Shaping a nanobody against a tRNA_anti-like protein

An arginine, long and positively charged, stood on a strand at the modelled binding site of the target, a tRNA_anti-like protein from a Flavobacteriales bacterium. The binder was a nanobody, numbered here sequentially along its chain. Every structure and outcome below was computed, and none was measured.

Target sequence: MKRIVILIALLALVGGGWYAWREYNRTAAPTGELEAAETIEAAALLQAYTADESAANARFNGKVLLVSGTVREVKAPENGLVDVVLETGDPLAGVVCQFAQADAPASLTAGTPVRIKGISTGLLLDVVLQRCAIVE

Starting nanobody: QVQLQESGGGLVQAGGSLRLSCAASGSNLNLNIMGWYRQAPGKLRELVAAIFRDGEAIYADSVKGRFTISRDNAKNTVYLQMNSLKAEDTAVYYCNANRITKSDVESYWGQGTQVTVSS

Backbone model:
């Protein structure tokens, strides 16, 4: 009885470990190829988080968003990442779109209208999207 | 290369309307974003409106409700309908088009068309 229970538990741990390892090694689709859960303007996205952060977390966090807006700033590359900040109408807060440096458009400048897919991680000082891609 | 040709500018009284047009010609006319910027004397160039290939548009706050941007993808042409014009709308209006890919942005500009709104 005890040996059978221990064997079942070990098989569950091995099966769970194999499943987790398989999911980890599966090639993730580039964010640009994923279907967006919602399309939203950058100003509206920030407003949603500032109006009710708990509701916005439930609505957006972990989801692919298609965010439209104009570029406020393209920050210099740091640690292999490029941050593109979108205008929101709030000079103190923006939507930060974080790109892998290889995925960031080389000639993107302030004032350019864009659509960016990214995975929302929530509001810190800014709303942060990760794994961003430019939408053509 | 892409060439942009604006038309429809001119002199109009306050409260009046104008419609700007911009036709793109040349090669590689897969232009994801088309739009209008304006520059008044002594001011920085500012975005007025932009429209994506699928018809989604963004507007400057100062023109929301008064201006409407549209595009005809078959003609590679963007339009700006400007209603309820104010003296503050007086500027040179520039057509802009962007071909945006994963890793690059190619930006094209027209020569500009003068819009003058008189009292």
């Amino acid at each position: 009885m005890k040996r059978i229970v221990i064997l079942i538990a070990l098989l569950a741990l091995v099966g769970g470990g194999w499943y987790a390892w398989r999911e980890y090694n599966r090639t993730a689709a580039p964010t640009g190829e994923l279907e967006a859960a919602e399309t939203i303007e950058a100003a509206a996205l920030l407003q949603a988080y500032t109006a009710d952060e708990s509701a916005a977390n439930a609505r957006f966090n972990g989801k692919v968003l298609l965010v439209s807006g104009t570029v406020r700033e393209v920050k210099a590359p740091e640690n292999g990442l490029v941050d593109v900040v979108l205008e929101t109408g709030d000079p103190l807060a923006g939507v930060v779109c974080q790109f892998a440096q290889a995925d960031a458009p080389a000639s993107l400048t302030a004032g350019t209208p864009v659509r960016i897919k990214g995975i929302s991680t929530g509001l810190l000082l800014d709303v942060v999207l990760q794994r961003c891609a430019i939408v053509e | 290369q892409v060439q942009l040709q604006e038309s429809g500018g001119g002199l109009v009284q306050a409260g009046g309307s104008l419609r700007l047009s911009c036709a793109a010609s040349g090669s590689n006319l897969n232009l994801n974003i088309m739009g209008w910027y304006r520059q008044a004397p002594g001011k920085l160039r500012e975005l007025v409106a932009a429209i994506f290939r699928d018809g989604e548009a963004i507007y400057a706050d100062s023109v929301k409700g008064r201006f409407t941007i549209s595009r005809d993808n078959a003609k590679n042409t963007v339009y700006l309908q400007m209603n309820s014009l104010k003296a503050e709308d007086t500027a040179v209006y520039y057509c802009n088009a962007n071909r945006i890919t994963k890793s690059d942005v190619e930006s094209y500009w027209g020569q500009g068309t003068q819009v003058t709104v008189s009292s």

The arginine, R115, formed salt bridges with D54 and E56 of the binder's CDR2, while binder F52 lay against target V114 and R115. Binder I33 and A50 covered target P113, and CDR3 followed the target loop from A106 to L108. Each mutant was compared with its parent, the best design up to that point.

The first substitution, I100->Y in CDR3, was a predicted downgrade to binding. The isoleucine had packed against target I134, whereas the mutant could not be placed with confidence. A broad phenol ring may have fitted poorly where two aliphatic side chains had met.

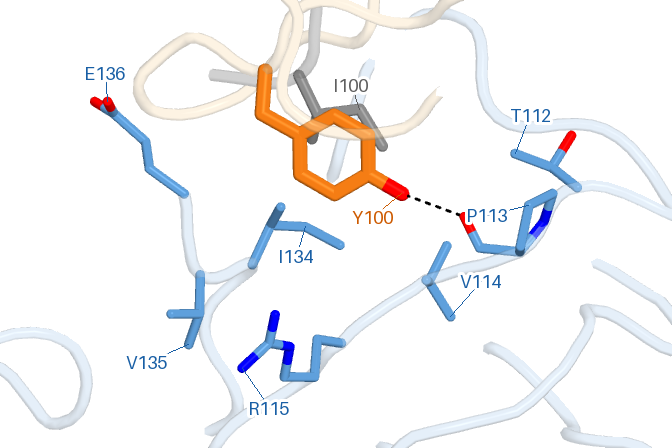
I100->Y near target I134, V135 and E136, with the old side chain in gray, the new one in orange and target residues in blue. These views use one predicted model apiece and draw its polar contacts as dashes; the discussion ignores those that don't recur across predictions.

D54->G yielded a binder expected to grip less firmly than the parent. Glycine removed a carboxylate that had paired with target R115, and no reliable complex emerged. The lost charge was the likely cause, although a more flexible CDR2 could have contributed.

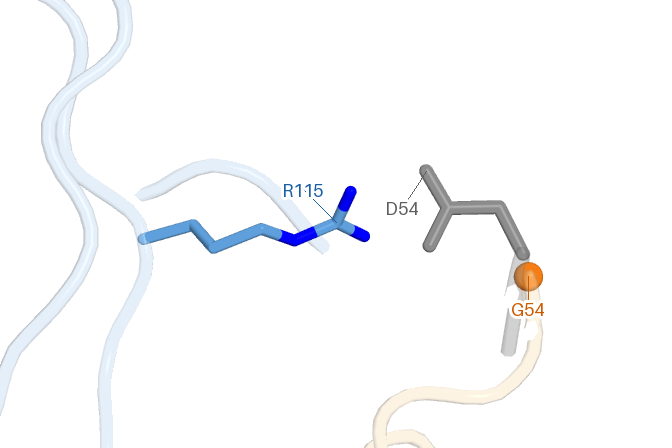
D54->G beside target R115.

With F52->Y, predicted recognition deteriorated. The phenylalanine had rested on target V114 and R115, but the mutant's position was uncertain. Tyrosine adds only a hydroxyl, which suggested that a polar group at the ring's tip found no room or no partner.

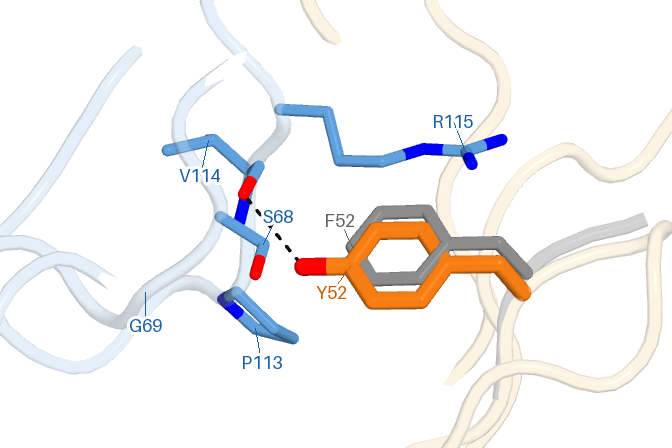
F52->Y with target P113, V114 and R115.

Together, I33->E in CDR1 and F52->I amounted to a downgrade in modelled binding, with no dependable pose. One put a charge where isoleucine had touched target P113, and the other removed the ring from target V114 and R115. Either could have spoiled the nonpolar packing.

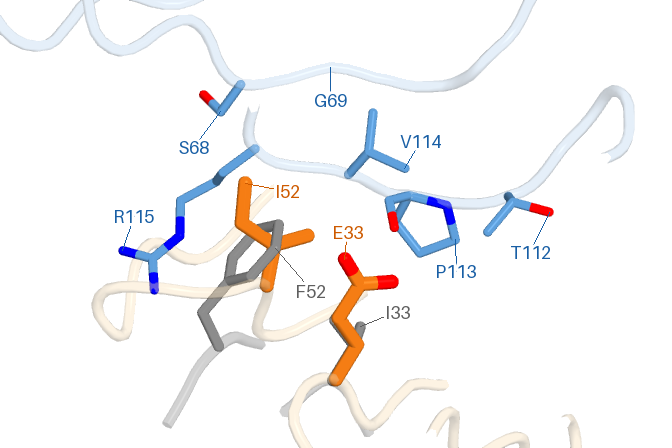
I33->E and F52->I, laid onto the parent's pose, near target P113, V114 and R115.

E56->D with N98->K gave a firmer predicted grip. The shorter acid kept its salt bridge to target R115 but gave up a hydrogen bond to target S68. In CDR3, the asparagine had only grazed target P113, whereas the longer lysine packed against target T112. Neither substitution could be credited alone, and both were carried into the new parent.

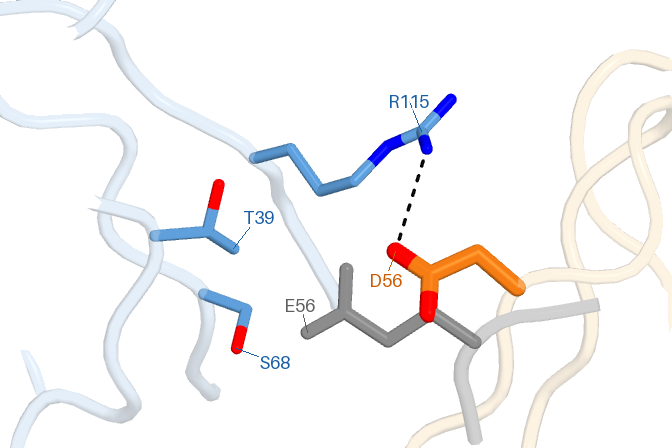
E56->D among target T39, S68 and R115.

When F52->Y was combined with D104->F in CDR3, predicted recognition fell sharply. The parent's ring had packed on target V114 and R115, and its aspartate had hydrogen-bonded to target S107, which a phenylalanine side chain cannot do. The mutant had no trustworthy pose to show which change mattered.

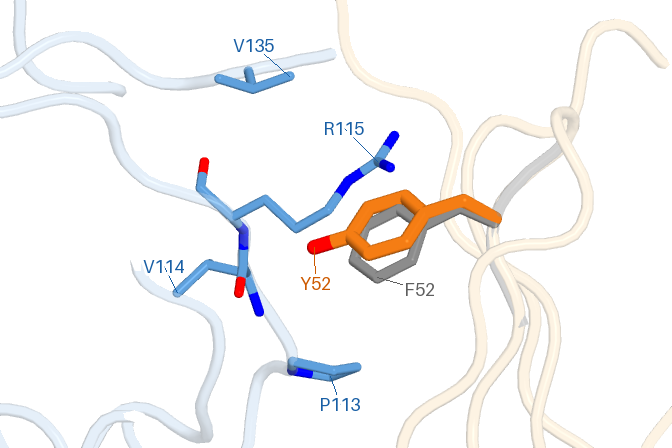
F52->Y, laid onto the parent's pose, near target P113, V114 and R115.

F52->Y alone, in this same parent, was a large predicted downgrade. Packing on target V114 and R115 again gave way to an uncertain placement. The hydroxyl was thus enough to account for the preceding loss, leaving the effect of D104->F unknown.

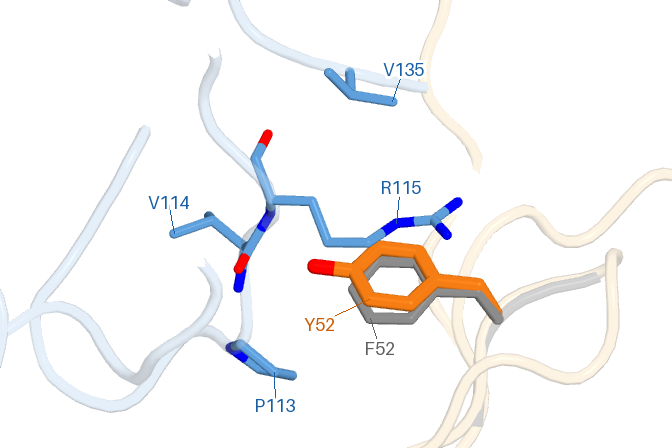
The single F52->Y mutant, laid onto the parent's pose, with target P113, V114, R115 and V135.

V105->R in CDR3 produced a far weaker modelled grip. The valine had packed against target S107 and L108 while its backbone hydrogen-bonded to S107. The mutant had no well-defined pose, perhaps because a long, charged side chain could not nestle against the leucine.

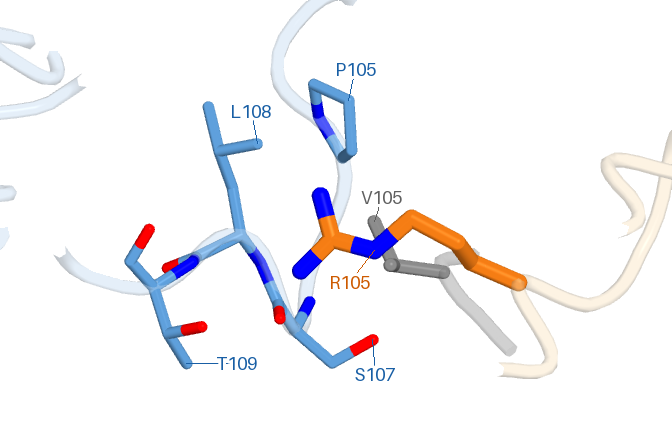
V105->R, laid onto the parent's pose, beside target S107 and L108.

Once F52->H and D54->E were both made, recognition was predicted to deteriorate greatly, and no convincing complex was found. Histidine offered target V114 and R115 a smaller, more polar ring. Glutamate kept the charge that had paired with R115 but held it farther out. Their effects could not be separated.

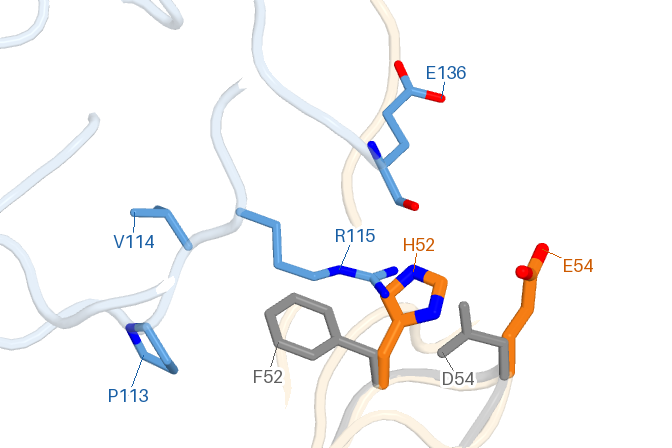
F52->H and D54->E, laid onto the parent's pose, near target V114 and R115.

F52->W was a major upgrade to computed binding. Tryptophan retained the packing on target V114 and R115 and also reached P113. Its fused rings probably covered more of the strand, and flat aromatic faces suit both proline and arginine. Bulk alone therefore seemed not to have been tyrosine's problem. This mutant became the parent.

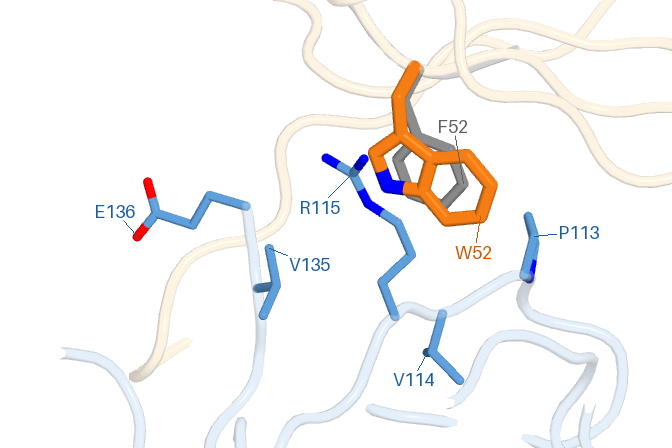
F52->W against target P113, V114 and R115.

A50->M in CDR2 with D104->L yielded a binder expected to hold far less firmly, and its placement was unresolved. Methionine may have crowded target P113, where alanine had fitted, while leucine could not replace the aspartate's hydrogen bond to target S107. Either might have been responsible.

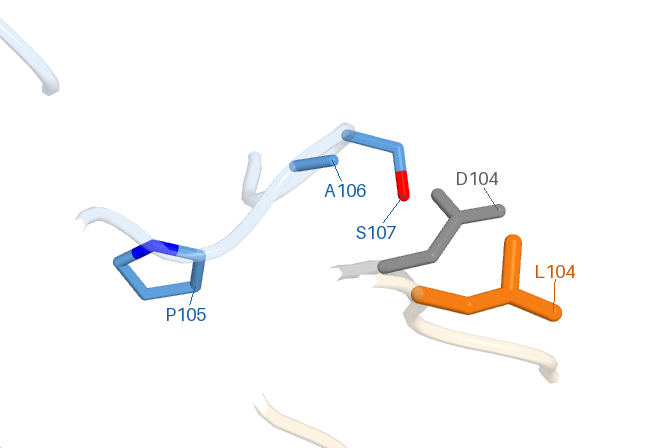
D104->L near target P105, A106 and S107.

With D56->Y and the CDR3 substitution K102->Y, predicted recognition declined. Y56 packed on target T39, S68 and R115 and hydrogen-bonded to S68, but the salt bridge to R115 was gone. Y102, like the lysine, merely brushed the target. Binder S103 also lost its backbone hydrogen bond to target A106. The added packing apparently did not repay these losses.

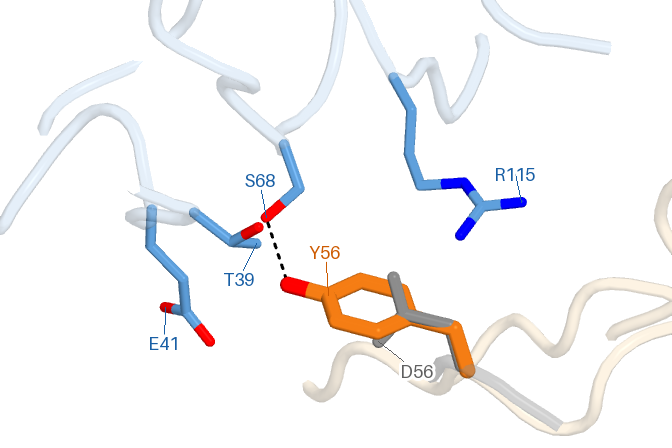
D56->Y among target T39, E41, S68 and R115.

I58->Q in CDR2, paired with K102->Y, was a severe predicted downgrade. The isoleucine had packed on target G69 and P113. Glutamine stayed against G69 and hydrogen-bonded to its backbone and to target T70, but left P113. The backbone of Y102 gained a hydrogen bond to target E136. These bonds may have been worth less than the lost nonpolar cover, though neither substitution was tested alone.

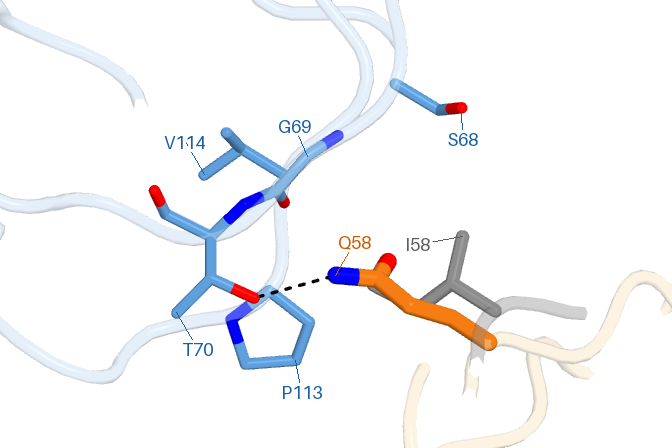
I58->Q near target G69, T70 and P113.

I33->V gave a binder with a firmer computed grip and was kept in the parent. Both side chains packed on target P113, so the contacts did not explain the gain. Being one carbon smaller, valine may have fitted more easily now that W52 shared the proline.

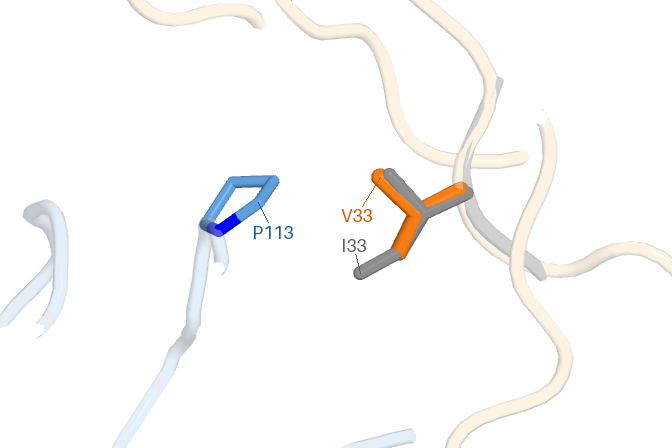
I33->V against target P113.

After K102->H, recognition was predicted to continue essentially unaltered, and the parent kept its lysine. Both residues only skimmed target D103, A104, P105 and E136, with histidine also grazing I134. This side chain appeared to contribute little.

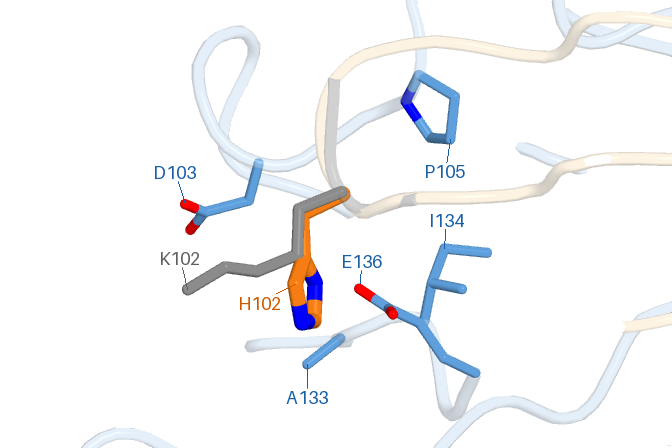
K102->H near target D103, P105, I134 and E136.

D56->E with D104->S was a downgrade to modelled binding. Glutamate kept the salt bridge to target R115 and regained the hydrogen bond to target S68. Serine lost the aspartate's hydrogen bond to target S107 and made only glancing contact. That loss was a plausible cause, but the longer acid at position 56 could also have been at fault.

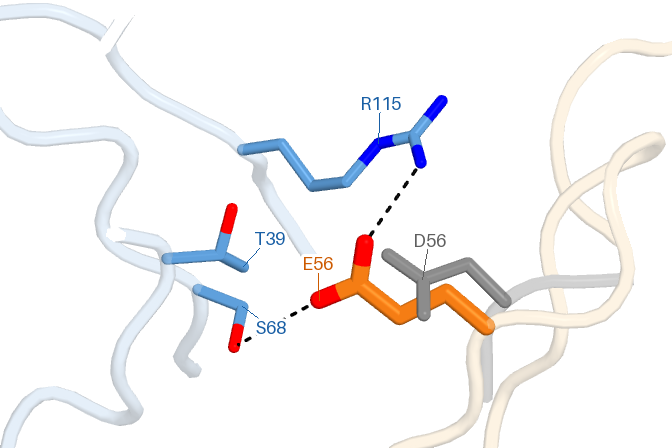
D56->E with target T39, S68 and R115.

W52->S left a binder predicted to grip far less firmly, with no credible pose. Serine was presumably too small and polar to replace the indole's packing across target P113, V114 and R115.

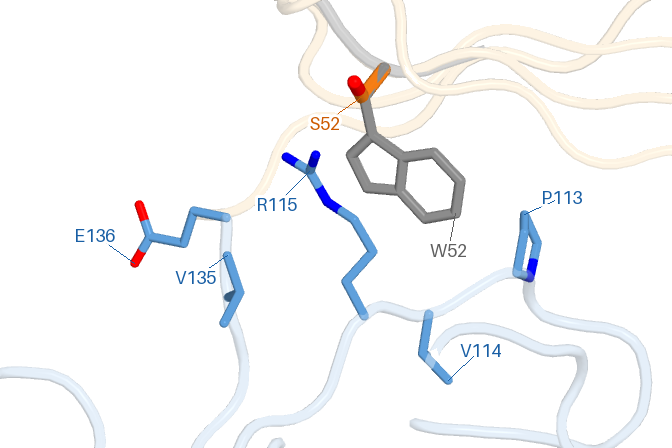
W52->S, laid onto the parent's pose, near target P113, V114 and R115.

The best design overall carried I33->V, F52->W, E56->D and N98->K. It had a confidently modelled interface and was predicted to bind far better than the starting nanobody.

Final nanobody: QVQLQESGGGLVQAGGSLRLSCAASGSNLNLNVMGWYRQAPGKLRELVAAIWRDGDAIYADSVKGRFTISRDNAKNTVYLQMNSLKAEDTAVYYCNAKRITKSDVESYWGQGTQVTVSS

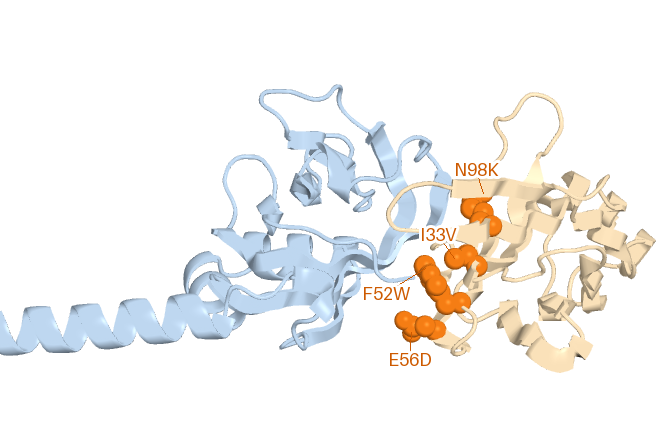
The final complex, with the target in pale blue, the binder in pale orange and side chains that differ from the start as orange spheres.

The predictions favored broad, nonpolar coverage of the target strand from P113 to R115. Tryptophan served best at binder position 52, followed by phenylalanine, with V33, A50 and I58 around the proline. They also favored acids at binder positions 54 and 56 to pair with R115. Aspartate at 56 and lysine at 98, which lay on target T112 and P113, were supported only as a pair.

Along the target loop, the favored design used the backbone of binder S103 to bond with A106, D104 to bond with S107, and the compact V105 to pack on L108. Its framework added Y37 against the backbone of target G111, L47 on target T70 and K64 paired with target E41, though these positions were never varied.

The substitutions to avoid, by these predictions, were tyrosine or serine at binder position 52, glycine at 54, tyrosine at 100 and arginine at 105. Replacing D104, enlarging A50 or making positions 33 and 58 polar looked risky, but was tried only alongside other changes. Extra hydrogen bonds were no guarantee of better predicted binding when nonpolar packing or a salt bridge was given up.